User: The target is a YARHG domain-containing protein from Pseudomonadota, possibly just one domain of it: MKTTTNLLAGLLAAATLAVTTEASFAQGMCQQLWVERNSIYKANGYCFKTRRAIAYFGNAGCVYEYEGAVPLSRRERARIGQIRAMERDYGCR

The starting binder is a nanobody: QLQLVESGGGLVQAGGSMRLSCAASRNFGIIGMGWHRQAPGKQRELVAKISGGTIDYADSVKGRFTISRDNTKNTVYLQMNSLKVEDTAVYYCAAFNLYDTQLYWGQGTQVTVSS

Where does it sit?

Reply: It covers helical target residues, including K42, A43, N44, F57, R75 and E76, and loop residues such as G61, V63, Y64, P71 and S73, using CDR2, CDR3 and its framework. Numbering runs sequentially along each chain, not by an antibody scheme. All structures and outcomes here are computed predictions that no measurement has verified.

User: The first round is T101L in CDR3, where threonine rests against target F57. What happens?

Reply: It ranks far better and becomes the parent, the design that further changes build on. Leucine touches both Y56 and F57 of the target, and a larger, nonpolar side chain probably suits these aromatic rings better.

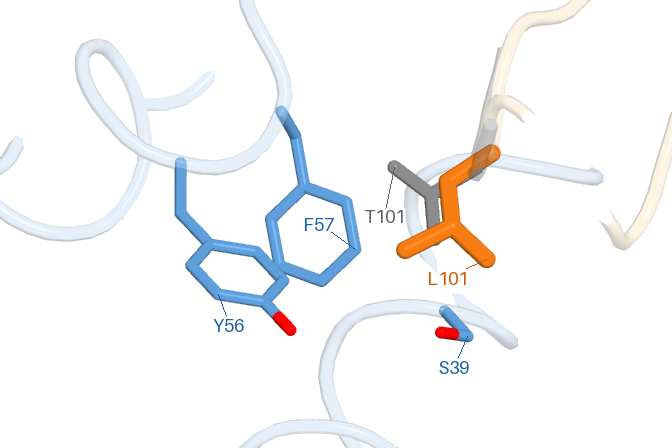
T101L, with the old side chain gray, the new one orange, and target S39, Y56 and F57 blue. Here and below, any dashes link polar atoms that lie close in one sampled model; a bond that most other predictions lack is treated as absent in the text.

User: What about D56S+Q102Y? Binder D56 lies against target S73, and Q102 hydrogen-bonds to the backbone of target F57.

Reply: Predicted affinity is far lower, so the parent stays. The variant has no reliable placement from which to read contacts. Losing the glutamine's hydrogen bond may matter, but this round cannot separate the changes.

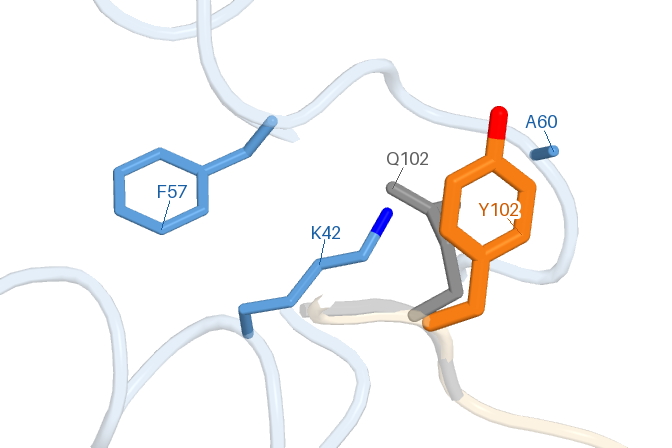
Q102Y beside target K42, F57 and A60.

User: And D56G+F96V? Besides the aspartate by target S73, this changes the CDR3 ring lying on target K42 and A43.

Reply: The pair ranks far worse and is dropped, its binding geometry uncertain. Both side chains shrink, which could remove packing at either spot.

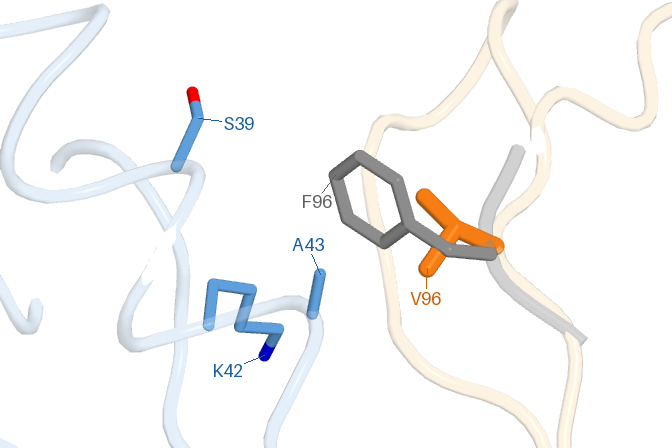
F96V laid onto the parent's pose, with target S39, K42 and A43.

User: In CDR2, K49 hydrogen-bonds to target N44 and forms a salt bridge with target E76. How does K49Y fare?

Reply: It is predicted to bind far more weakly, so lysine stays. No dependable complex emerges, but tyrosine lacks the positive charge that pairs with the glutamate, a plausible cause.

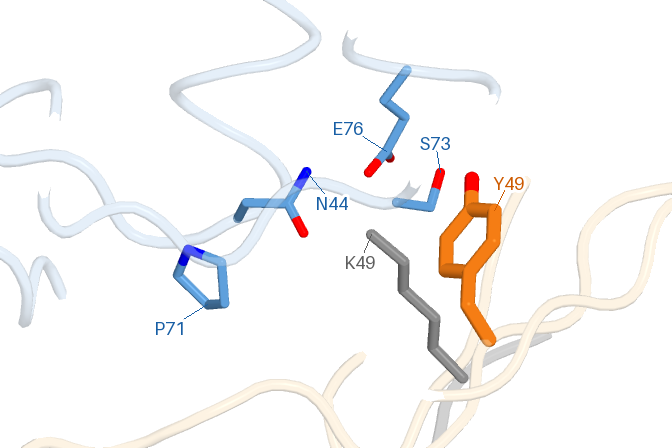
K49Y among target N44, P71, S73 and E76.

User: What does Y99L+L101N do? Binder Y99 has no consistent target contact, while L101 touches target Y56 and F57.

Reply: It is predicted to be severely damaging and is not kept. The new contacts are unclear. Placing a polar amide against the aromatic patch is the likelier problem, though Y99 could help shape CDR3.

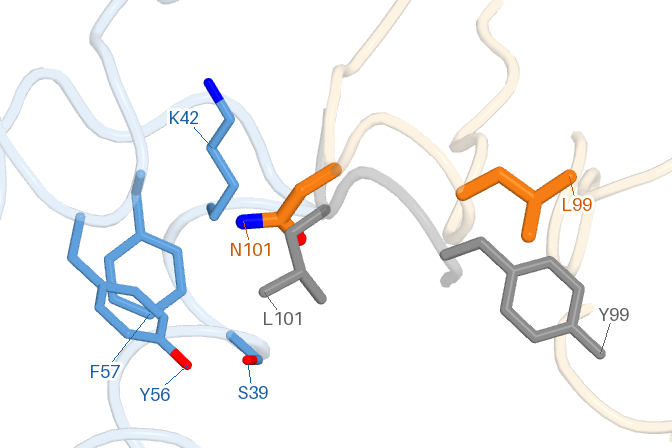
Y99L+L101N with target S39, K42, Y56 and F57.

User: T54 in CDR2 leans on target R75 and hydrogen-bonds to it. What about T54G?

Reply: The change is predicted to be tolerated, ranking about the same, and the parent keeps threonine. Glycine only grazes R75, but the backbone of binder G53 gains a hydrogen bond to that arginine, perhaps offsetting the loss.

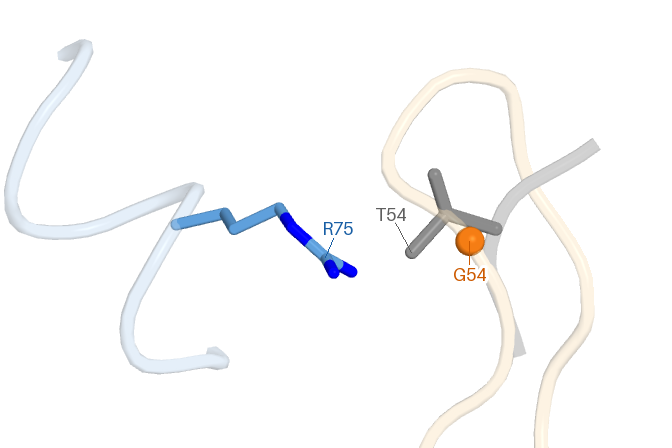
T54G next to target R75.

User: And I31V+T54W? This replaces the same threonine at target R75, plus a CDR1 isoleucine with no lasting target contact.

Reply: This variant ranks better, and both changes enter the parent. W54 lies against R75 without the hydrogen bond, while V31 still makes no regular contact. A broad aromatic ring suits arginine's flat, charged end, so tryptophan is the likelier contributor, but its effect is not isolated.

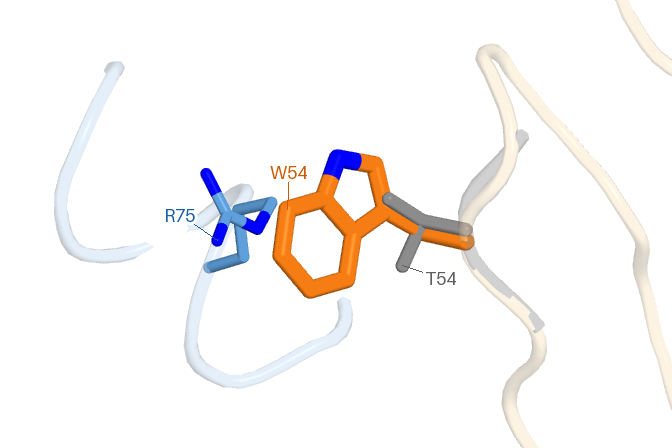
T54W next to target R75.

User: In this parent, K49 bonds to the backbone of target P71 as well as to N44 and E76. What follows from K49T?

Reply: Predicted affinity is much lower, and the parent stands. The binder's position is unresolved, but threonine is uncharged and probably too short to reach those partners.

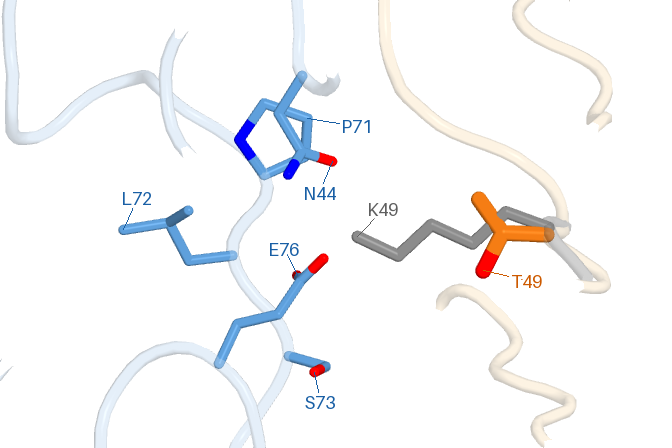
K49T laid onto the parent's pose, with target N44, P71 and E76.

User: How about K49R, at the lysine holding those same partners?

Reply: It also ranks far worse and is set aside, with no trustworthy placement. Arginine keeps the charge, so charge alone seems insufficient. Its wide guanidinium group may not fit where lysine's compact tip does.

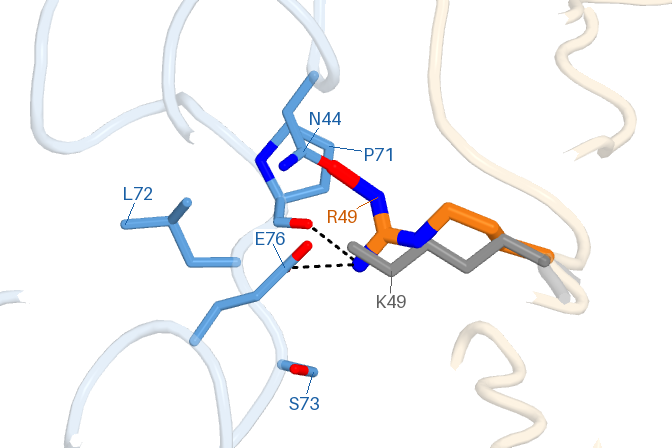
K49R among target N44, P71 and E76.

User: What does Q102Y do alone, replacing the glutamine that bonds to target F57's backbone?

Reply: The variant is predicted to bind much more weakly, so glutamine remains. This change therefore does harm without D56S. Its contacts cannot be assigned, but a rigid ring probably cannot reproduce the amide's hydrogen bond.

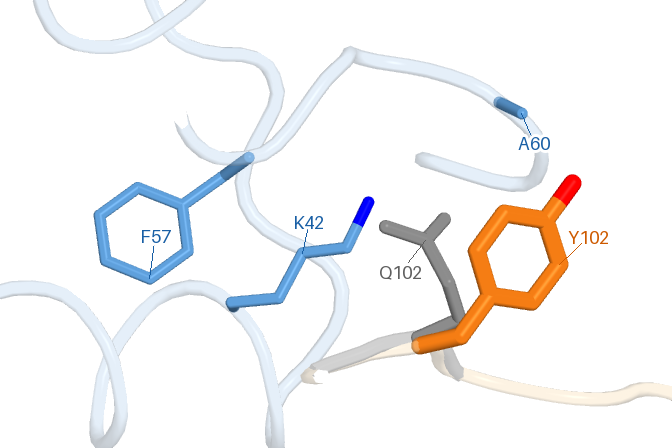
Q102Y beside target K42, F57 and A60.

User: And F96L, where the binder's ring rests on target K42 and A43?

Reply: That ranks far worse, leaving the parent as it is. No clear arrangement is predicted. Leucine is still hydrophobic, which suggests that the ring's size or flat face matters.

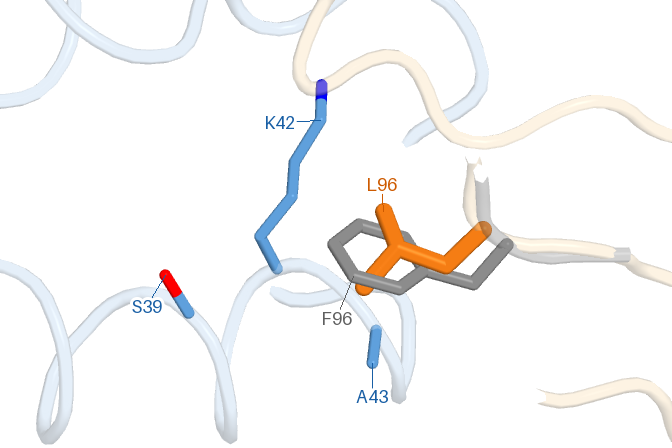
F96L near target S39, K42 and A43.

User: L103 in CDR3 also touches target A43. What is the effect of L103H?

Reply: It is predicted to be strongly damaging, and leucine is retained. The complex is too uncertain to show why, though a more polar ring may be a poor partner for alanine's methyl group.

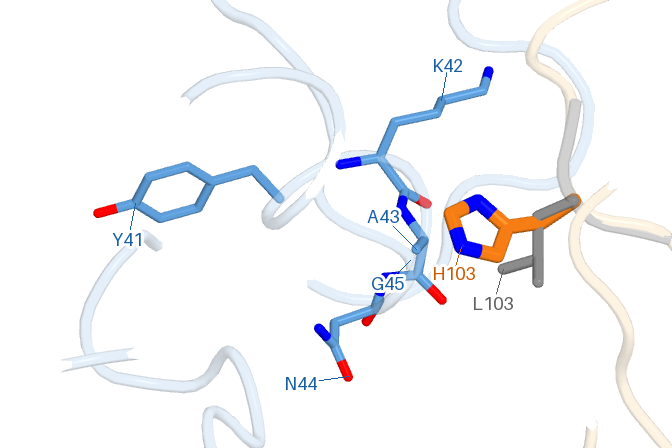
L103H laid onto the parent's pose, with target K42, A43 and N44.

User: What about W54T+Q102V? Binder W54 lies on target R75, and Q102 bonds to target F57's backbone.

Reply: Predicted affinity falls sharply, no settled placement emerges, and neither change is kept. Earlier parents accommodate T54, so suspicion falls mainly on valine, whose side chain cannot hydrogen-bond. Losing the tryptophan may add to the cost.

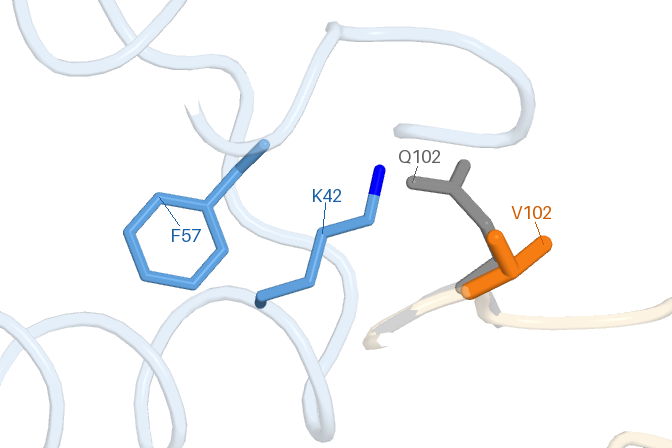
Q102V beside target K42 and F57.

User: And K49G+D56N? The lysine engages target N44, P71 and E76, and the aspartate meets target S73.

Reply: The pair ranks far worse and is discarded. Its interface cannot be read reliably. Removing the lysine side chain could explain the result, as in the other rounds at that position, so the effect of D56N remains unknown.

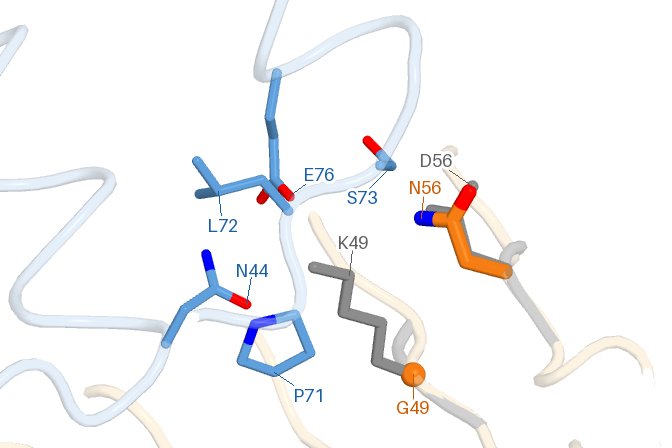
K49G+D56N laid onto the parent's pose, with target N44, P71, S73 and E76.

User: G32 in CDR1 has no persistent contact with the target. How does G32Q fare?

Reply: It is predicted to bind more tightly and becomes the parent. Q32 hydrogen-bonds to target N44. Glutamine probably spans a gap that glycine leaves open, giving the asparagine another polar partner alongside binder K49.

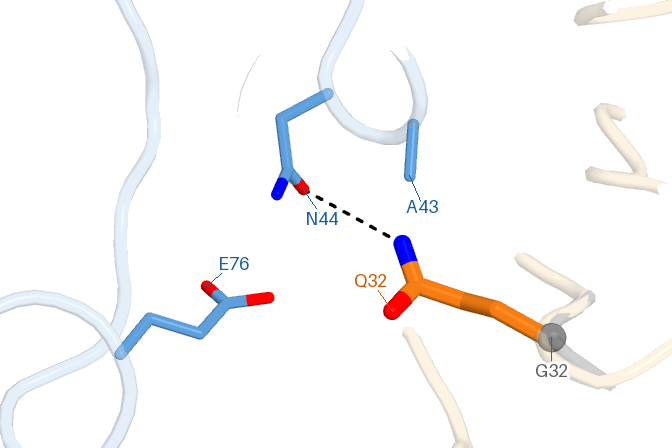
G32Q with target A43, N44 and E76.

User: What about F96M, at the ring covering target K42 and A43?

Reply: It ranks far worse, so phenylalanine stays. The new contacts are uncertain, but flexible methionine, like leucine, apparently cannot substitute for a flat aromatic surface.

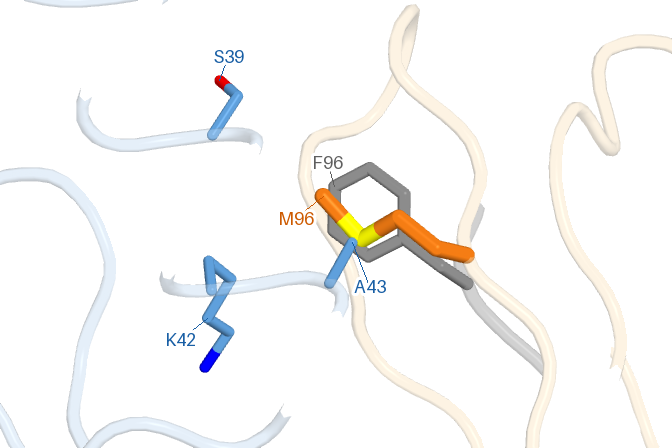
F96M near target S39, K42 and A43.

User: Which design ranks best overall?

Reply: The one carrying I31V+G32Q+T54W+T101L, which ranks far better than the start and has a confidently predicted interface: QLQLVESGGGLVQAGGSMRLSCAASRNFGIVQMGWHRQAPGKQRELVAKISGGWIDYADSVKGRFTISRDNTKNTVYLQMNSLKVEDTAVYYCAAFNLYDLQLYWGQGTQVTVSS

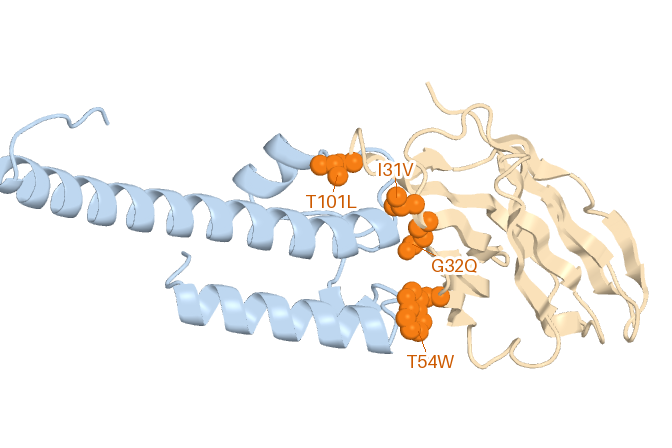
The whole final complex, with the target pale blue, the binder pale orange, and side chains that differ from the start as orange spheres.

User: What does this target want from a binder?

Reply: The predictions favor closely fitted polar contacts: lysine at binder position 49 for target N44, E76 and the P71 backbone, glutamine at 32 for target N44, and glutamine at 102 for target F57's backbone. For packing, they favor phenylalanine at 96 on target K42 and A43, leucine at 101 on target Y56 and F57, and probably tryptophan at 54 on target R75, although glycine is tolerated there. Leucine is preferred to histidine at 103, even though it is not among the final design's steady contacts.

The binder's framework also contributes, with H36, R44, L46 and W105 meeting the target's loop residues G61, V63, Y64 and P71, but no round tests these positions. Binder D56, on target S73, changes only in pairs, so its requirements remain open.

The predictions argue against replacing binder K49, even with arginine, against trading F96 for a nonaromatic side chain, against tyrosine and probably valine at 102, and probably against a polar residue at 101.